The target is a bacterial DM2 domain-containing protein.

Target sequence: MPAAKTNSKFMAPVTPNDTLAAIVGAKPLPRTEIVKKIWVYIKKNNLQDKKNKRNINADVKLLPLFANKKQVTMFDLATIISKNIKK

Starting binder sequence: QLLFLVPERRLELFGEDFYFLYDVYPERMDFVYVLYDTTEDWSYEERIEATKEFKEKVLEKFGKDEYIEKVYDNLIKYYEEKLEEERKKENQ

Predicted complex (target, then binder):
């Protein structure tokens, strides 16, 4: 199996759609940076559920990204990001 | 941060197939990064439980895959080692 010095797909920027860009900006970013920006937003706005910190409560900005679900799990974030990346 | 990990640290956390798995299964590997980044301030006991839960859910969502299972198992092993290191420090 080849081991690349730098995995360009790993670091390759992806472009958020308008819904995701409302949280992370429209600038193309690696997927891992998009995850960090969403998580920074969640922590800054205290959106982790108090009874189960694995759940995230939607505010007004996250609601469209969460497909109008008021609560999603940490697990759902990976799918949400993938669904909101152009091409 | 995961983006700035040197190659041997990535091998330690995710195993030798890291680049191959990311090229083949980027969505499944994204779940690992979400888990790793969102639990960085959790206890190692909590991280282990979350990692086991993510492993179960990924295998349910995408089907069983020996290489993806090893990624989660390596991360669990890493957290278990860190938990043991904490216990040794407390007993000094």
């Amino acid at each position: 199996m080849p081991a690349a010095k730098t995995n360009s797909k790993f670091m390759a920027p992806v472009t958020p759609n308008d819904t995701l860009a409302a949280i992370v900006g429209a600038k193309p970013l690696p997927r891992t940076e998009i995850v960090k920006k969403i998580w920074v937003y969640i922590k800054k706005n205290n959106l982790q559920d108090k009874k189960n910190k694995r759940n995230i409560n939607a505010d007004v900005k996250l609601l469209p990204l969460f497909a109008n679900k008021k609560q999603v799990t940490m697990f759902d974030l990976a799918t949400i990001i993938s669904k909101n990346i152009k091409k | 941060q995961l983006l700035f990990l040197v190659p041997e640290r990535r091998l330690e956390l995710f195993g030798e197939d890291f680049y191959f798995l990311y090229d083949v299964y980027p969505e499944r590997m994204d779940f690992v990064y979400v888990l790793y980044d969102t639990t960085e301030d959790w206890s190692y006991e909590e991280r282990i439980e979350a990692t086991k839960e993510f492993k179960e859910k990924v295998l349910e969502k995408f089907g069983k895959d020996e290489y993806i299972e090893k990624v989660y198992d390596n991360l669990i092993k890493y957290y278990e080692e860190k938990l043991e290191e904490e216990r040794k420090k407390e007993n000094q």

All structures and binding changes described here are computational predictions, and none has been checked by measurement.

The first candidate carries D23A, in the binder's second helix, and is predicted to weaken binding. In the starting design, D23 lies against target K9 and makes a backbone hydrogen bond with it. The alanine variant cannot be placed on the target reliably, so its contacts are unknown. Losing an acidic side chain beside a lysine is a plausible cost. The starting design remains the parent sequence, on which the next substitution is made.

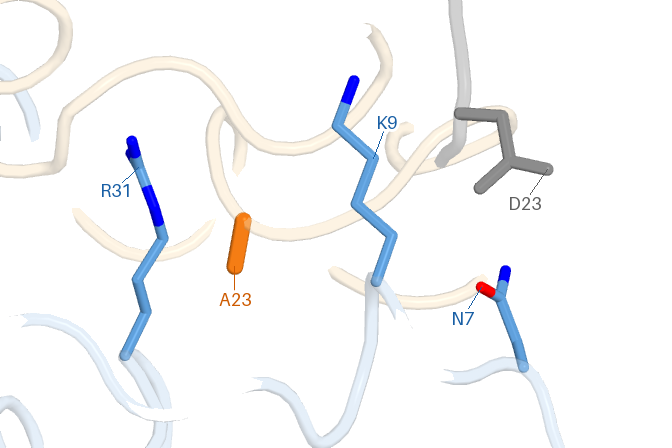
D23A is overlaid on the earlier design's pose, with the old side chain in gray, the new one in orange and target N7, K9 and R31 in blue. These views use one predicted model apiece and draw its polar contacts as dashes; a bond that most other predictions lack is treated as absent in the text.

D30T, in the third helix, is far superior by the score. D30 forms a salt bridge with target R31, whereas threonine only grazes target F10, R31 and A78. Nearby, binder E27 now meets target S82, binder M29 meets target F10, and binder F31 reaches target T79. Binder F18 loses target F10, and binder D23 loses its backbone hydrogen bond. A small neutral residue may let this helix settle against the target in a way that outweighs the lost charge pair. D30T joins the parent sequence.

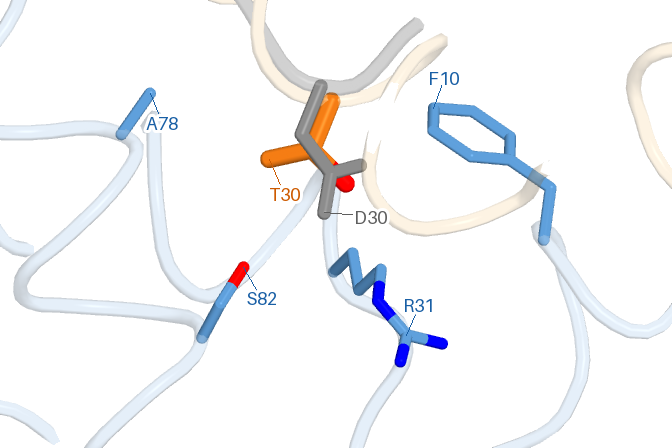
D30T is shown with target F10, R31, A78 and S82.

With E53Q, in the fourth helix, predicted binding is much weaker. Glutamate makes a salt bridge with target R54, and glutamine still reaches that arginine through a hydrogen bond. Because the side chains are nearly the same size and shape, the comparison suggests that the negative charge itself matters here. E53 stays.

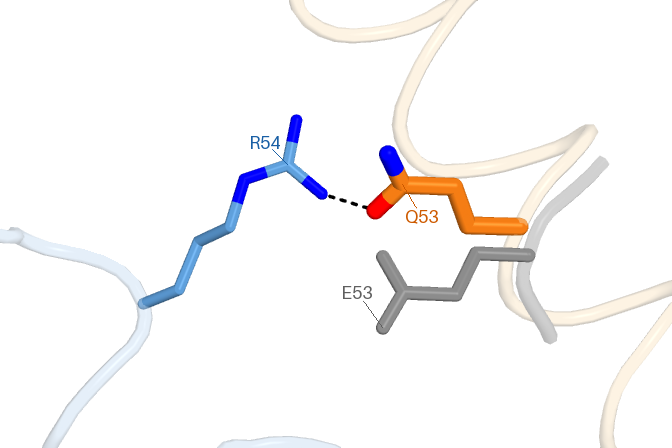
E53Q is shown beside target R54.

The next candidate, W42F, alters the loop between the third and fourth helices and is predicted to weaken binding greatly. Tryptophan rests against target K53, R54 and M74, and phenylalanine touches the same residues, so the list of partners does not explain the loss. The smaller ring probably covers less of the methionine and of the hydrocarbon stems of the basic side chains. The parent sequence keeps W42.

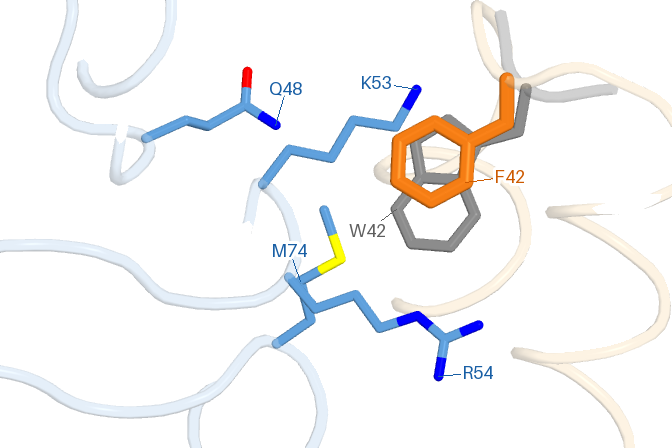
W42F appears with target Q48, K53, R54 and M74.

D41W, in the same loop, is inferior by the score. Aspartate pairs with the positive charge of target K43, while tryptophan finds no lasting partner on the target. The substitution appears to give up a salt bridge without burying the large ring in return, and it is set aside.

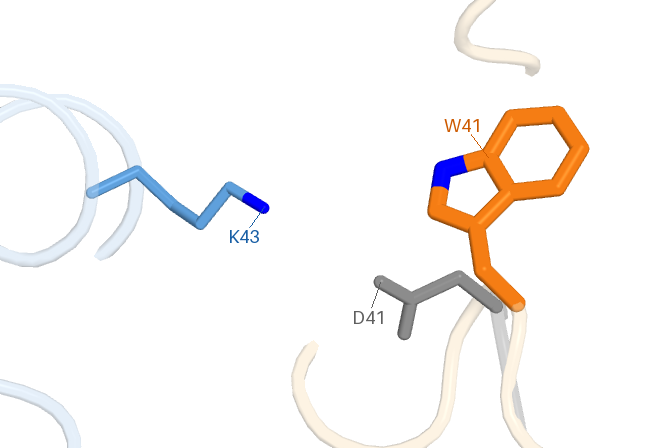
D41W is drawn with target K43.

Predicted binding is weaker with F31I, in the third helix. Phenylalanine contacts target F75, A78 and T79, and isoleucine keeps only F75 and A78. Around it, binder E27 moves from target S82 to A78 and a hydrogen bond with T79, binder F18 replaces M29 against target F10, and binder V34 loses target A78. The shorter, branched side chain seems a poorer match for this surface than a flat ring, although both are hydrophobic. It is not carried forward.

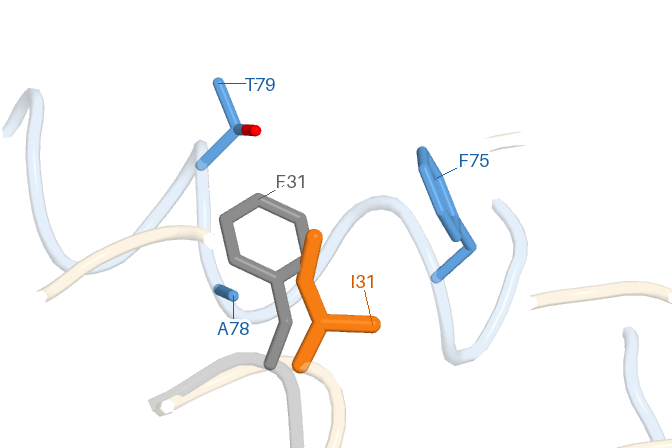
F31I is shown with target F75, A78 and T79.

P7V, in the first helix, leaves predicted binding about the same. Proline has no persistent contact with the target, while valine reaches target F10. Binder T30 also settles against target A78, but binder M29 loses its contact with F10. These gains and losses may simply cancel, and the parent sequence retains P7.

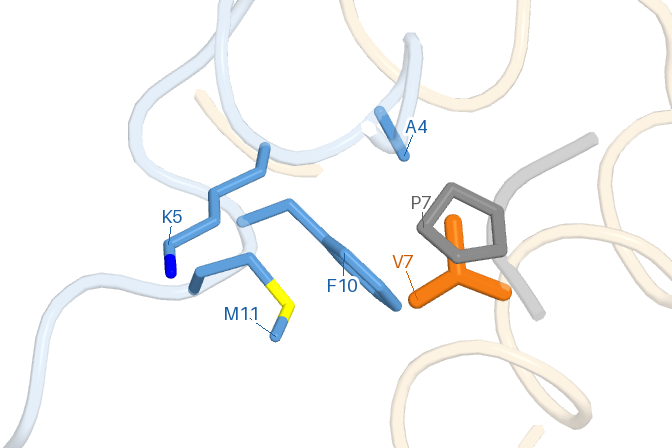
P7V appears with target A4, K5, F10 and M11.

The candidate with V34L, in the third helix, is far inferior by the score. Valine sits against target V35 and A78, both small nonpolar residues. No dependable bound arrangement emerges for leucine. A reasonable inference is that the helix approaches the target too closely here to accept a longer, differently branched side chain, which would make even this conservative substitution disruptive. V34 is kept.

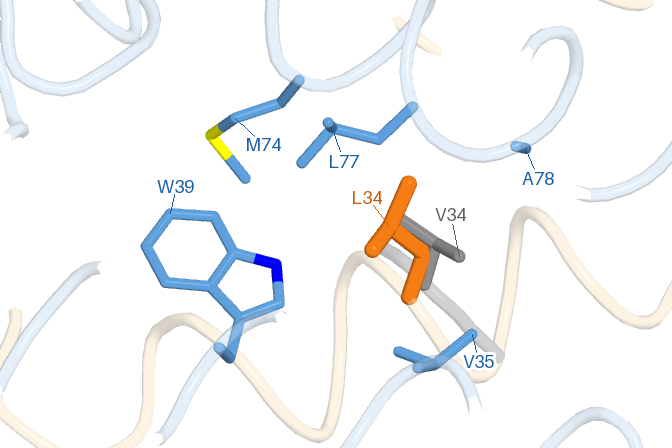
V34L is drawn among target V35, W39, M74, L77 and A78.

T38D, one turn further along that helix, is predicted to weaken binding sharply. Threonine contacts target W39 and M74, while the placement of the aspartate variant is too uncertain to interpret. Those target side chains are largely nonpolar, and a carboxylate pressed against them would probably shed water without adequate compensation. The substitution is dropped.

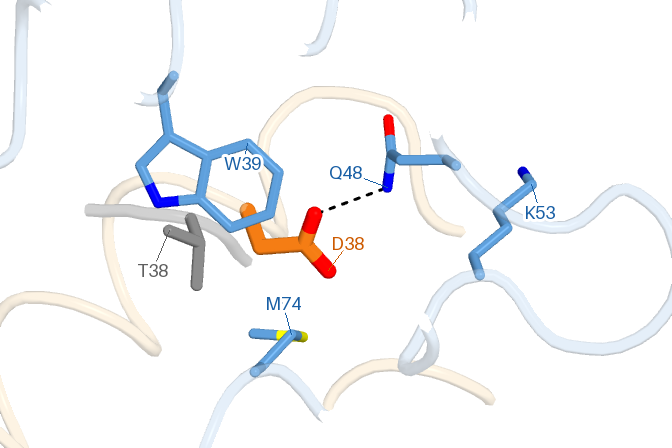
T38D is shown with target W39, Q48, K53 and M74.

Y19G, in the second helix, is about level with the parent sequence by the score. Tyrosine lies against target K5 and hydrogen-bonds to its backbone. Glycine keeps neither interaction, and binder K61 also loses contact with target F75. That a whole aromatic side chain can go with so little effect suggests that its hold near the target's N-terminus contributes little. With no gain from the change, Y19 stays.

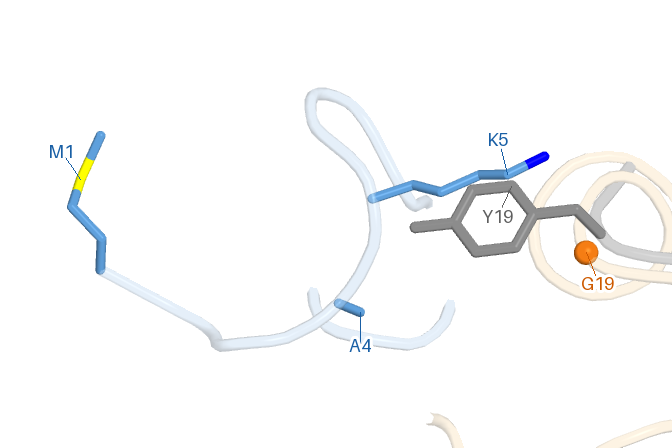
Y19G appears with target M1, A4 and K5.

With the loop substitution W42Q, predicted binding is far weaker. Glutamine keeps tryptophan's contact with target K53 but loses R54 and M74, and the binder shifts on the target. Read alongside W42F, this suggests that the site needs the broad indole surface, which neither a smaller ring nor a flexible polar chain supplies. W42 again remains in place.

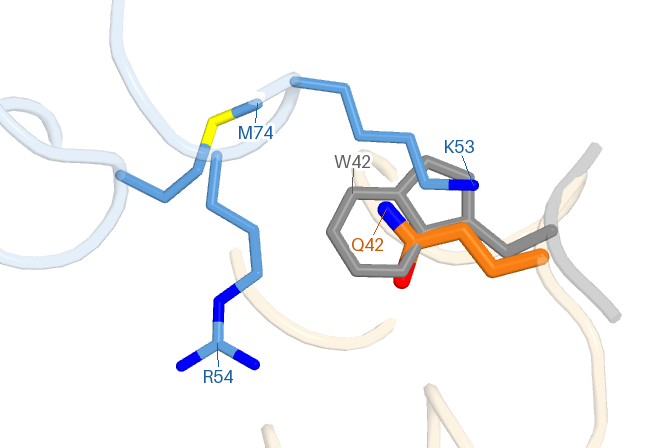
W42Q is drawn with target K53, R54 and M74.

F31Y, in the third helix, is predicted to strengthen binding. Tyrosine preserves the ring's contacts with target F75, A78 and T79 and adds a hydrogen bond to T79. Where isoleucine gave up part of this surface, tyrosine keeps it and offers a hydroxyl to a polar neighbor, the likely source of the gain. The parent sequence now carries D30T and F31Y.

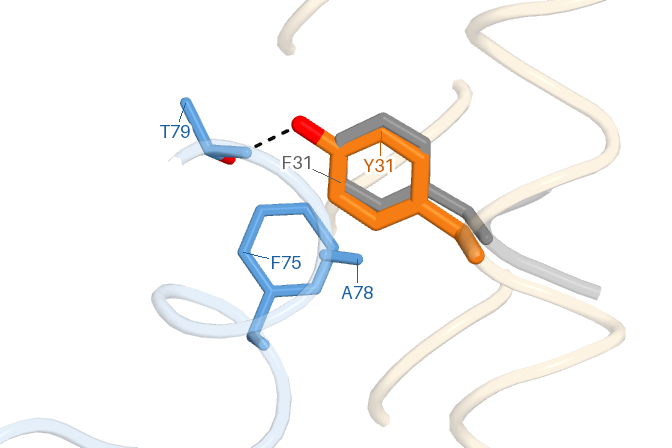
F31Y is shown with target F75, A78 and T79.

P7K, in the first helix, makes no appreciable difference to predicted binding. Neither proline nor lysine holds a consistent contact with the target. Since both a nonpolar and a charged replacement have little effect, position 7 appears to matter little to the interface. The lysine is not adopted.

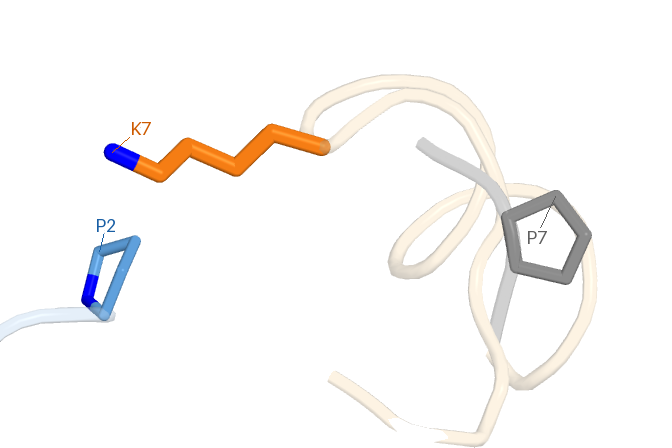
P7K is shown with target P2, with the old binder overlaid on the new pose.

The candidate carrying E53R, in the fourth helix, is far inferior by the score. It removes the salt bridge to target R54, and the model cannot settle on a trustworthy position for the binder. Repulsion between the arginines is plausible. Neutral glutamine is also very costly here, however, so the simplest explanation for both results is loss of the acidic partner for R54. E53 is retained.

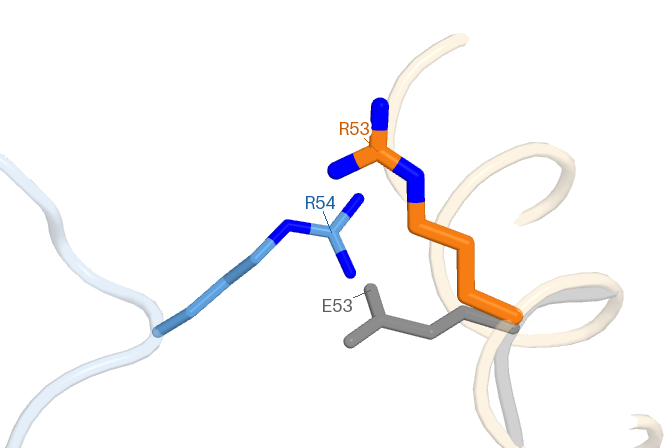
E53R is overlaid on the earlier design's pose beside target R54.

V58W, also in the fourth helix, gives much weaker predicted binding. Valine nestles against target F75, whereas the far larger tryptophan hardly reaches it. Contacts appear elsewhere, between binder R10 and target F10 and between binder Y22 and target K9, along with a backbone hydrogen bond from binder D23 to K9, but they evidently do not compensate. The indole may be too bulky for the space beside F75. The parent sequence keeps valine.

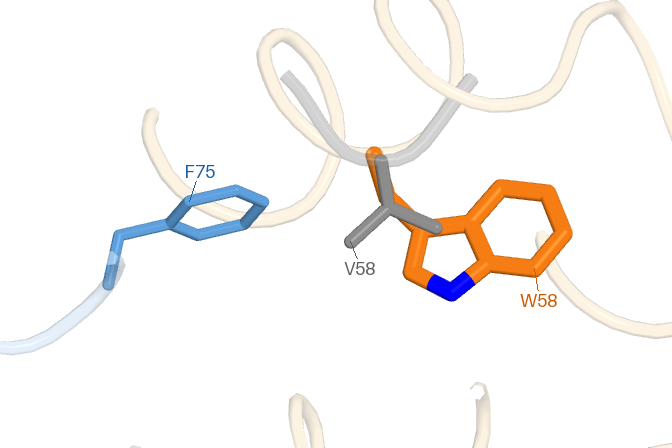
V58W is drawn with target F75.

F20D, in the second helix, is predicted to weaken binding greatly. Neither side chain has a stable contact with the target, so the interface contacts offer no explanation. One possibility is that phenylalanine supports the binder's own fold, which a charged residue with low helix propensity could disturb. F20 stays.

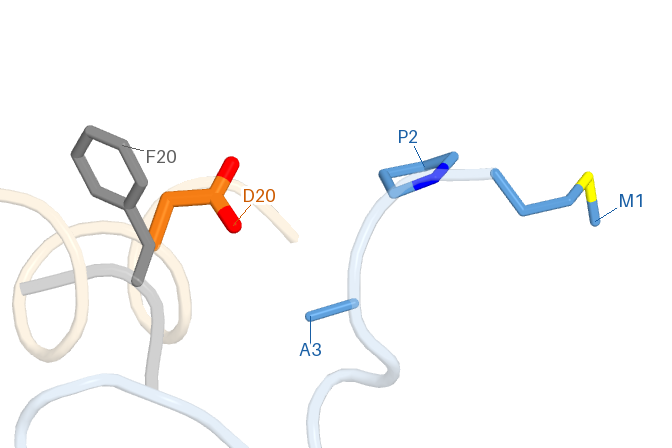
F20D appears with target M1, P2 and A3.

Predicted binding is weaker with the loop substitution D41H. The salt bridge to target K43 gives way to a glancing contact from histidine, while binder R10 gains a contact with target F10. As with tryptophan at this position, the likely cost is the removal of a negative charge next to the lysine. The parent sequence is unchanged.

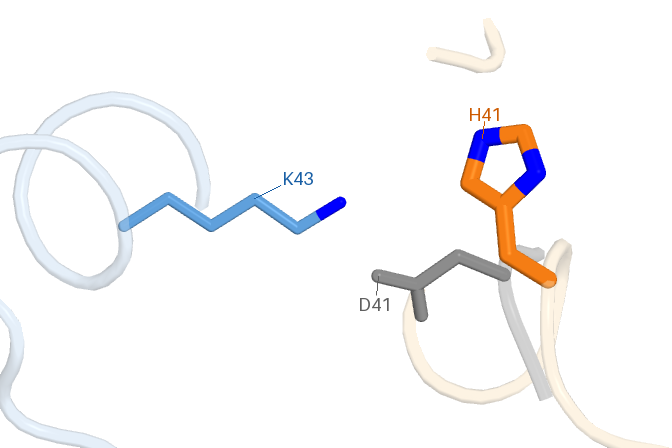
D41H is shown beside target K43.

T38M, in the third helix, is superior by the score. Methionine keeps threonine's contacts with target W39 and M74 and extends to I56 and L77. The neighboring binder residues adjust too: T39 meets target M74, and E40 hydrogen-bonds to target W39 and takes over the salt bridge to target K43 from binder D41. A long, flexible, nonpolar side chain seems to fill a hydrophobic pocket, which also fits the poor result with aspartate, though the rearranged loop may contribute. T38M is added to the parent sequence.

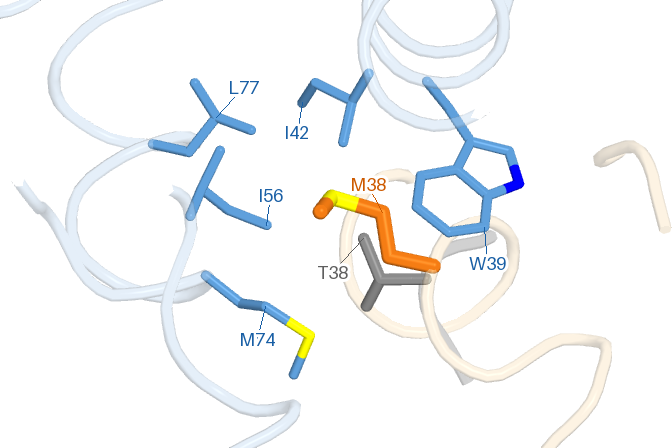
T38M is drawn among target W39, I42, I56, M74 and L77.

V58L, in the fourth helix, is predicted to weaken binding. Like valine, leucine lies against target F75, but the binder's position changes. Binder P26 moves from target R31 to K9, and binder D37 and E40 lose their hydrogen bonds to target W39. Together with V58W, this suggests that extra bulk at position 58 disturbs how the binder sits, with effects well away from the substitution. V58 is kept.

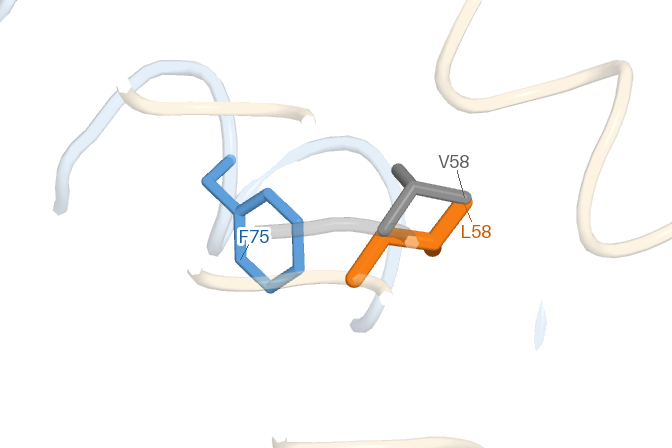
V58L is shown with target F75.

The best design overall combines D30T, F31Y and T38M. It is far superior to the starting design by the score, and its interface is modelled with confidence.

Final binder sequence: QLLFLVPERRLELFGEDFYFLYDVYPERMTYVYVLYDMTEDWSYEERIEATKEFKEKVLEKFGKDEYIEKVYDNLIKYYEEKLEEERKKENQ

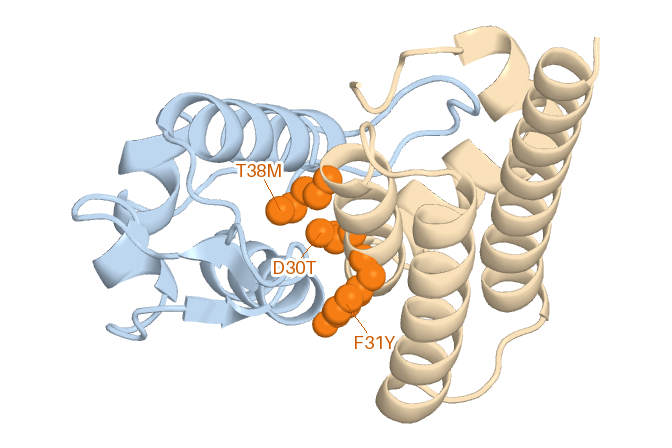
The whole final complex is shown with the target in pale blue, the binder in pale orange and the side chains that differ from the start as orange spheres.

For this target, the predictions favor a binder whose third helix fits closely along the largely nonpolar surface formed by target V35, W39, M74, F75, L77 and A78. At binder position 30 they prefer neutral threonine to aspartate, and in the final model it hydrogen-bonds to target R31 while touching target A78 and I81. They favor tyrosine at 31, with its ring against target F75 and a hydrogen bond to target T79, a compact valine at 34, and a methionine at 38 long enough to reach target I56 and L77. Beside this helix, they favor tryptophan at 42 across target K53, R54 and M74, and valine at 58, which joins binder F54, K57 and K61 around target F75.

The predictions also favor acidic residues facing particular basic ones: glutamate at binder position 53 for target R54, and a loop carboxylate for target K43, supplied by D41 in the earlier designs and E40 in the final one. The substitutions tried at binder positions 7 and 19 make little difference, while F20 appears worth keeping despite having no lasting target contact. The changes to avoid, by these predictions, are added bulk at 34 or 58, a negative charge at 30 or 38, smaller side chains at 31 or 42, and neutralizing or reversing the charge at 53.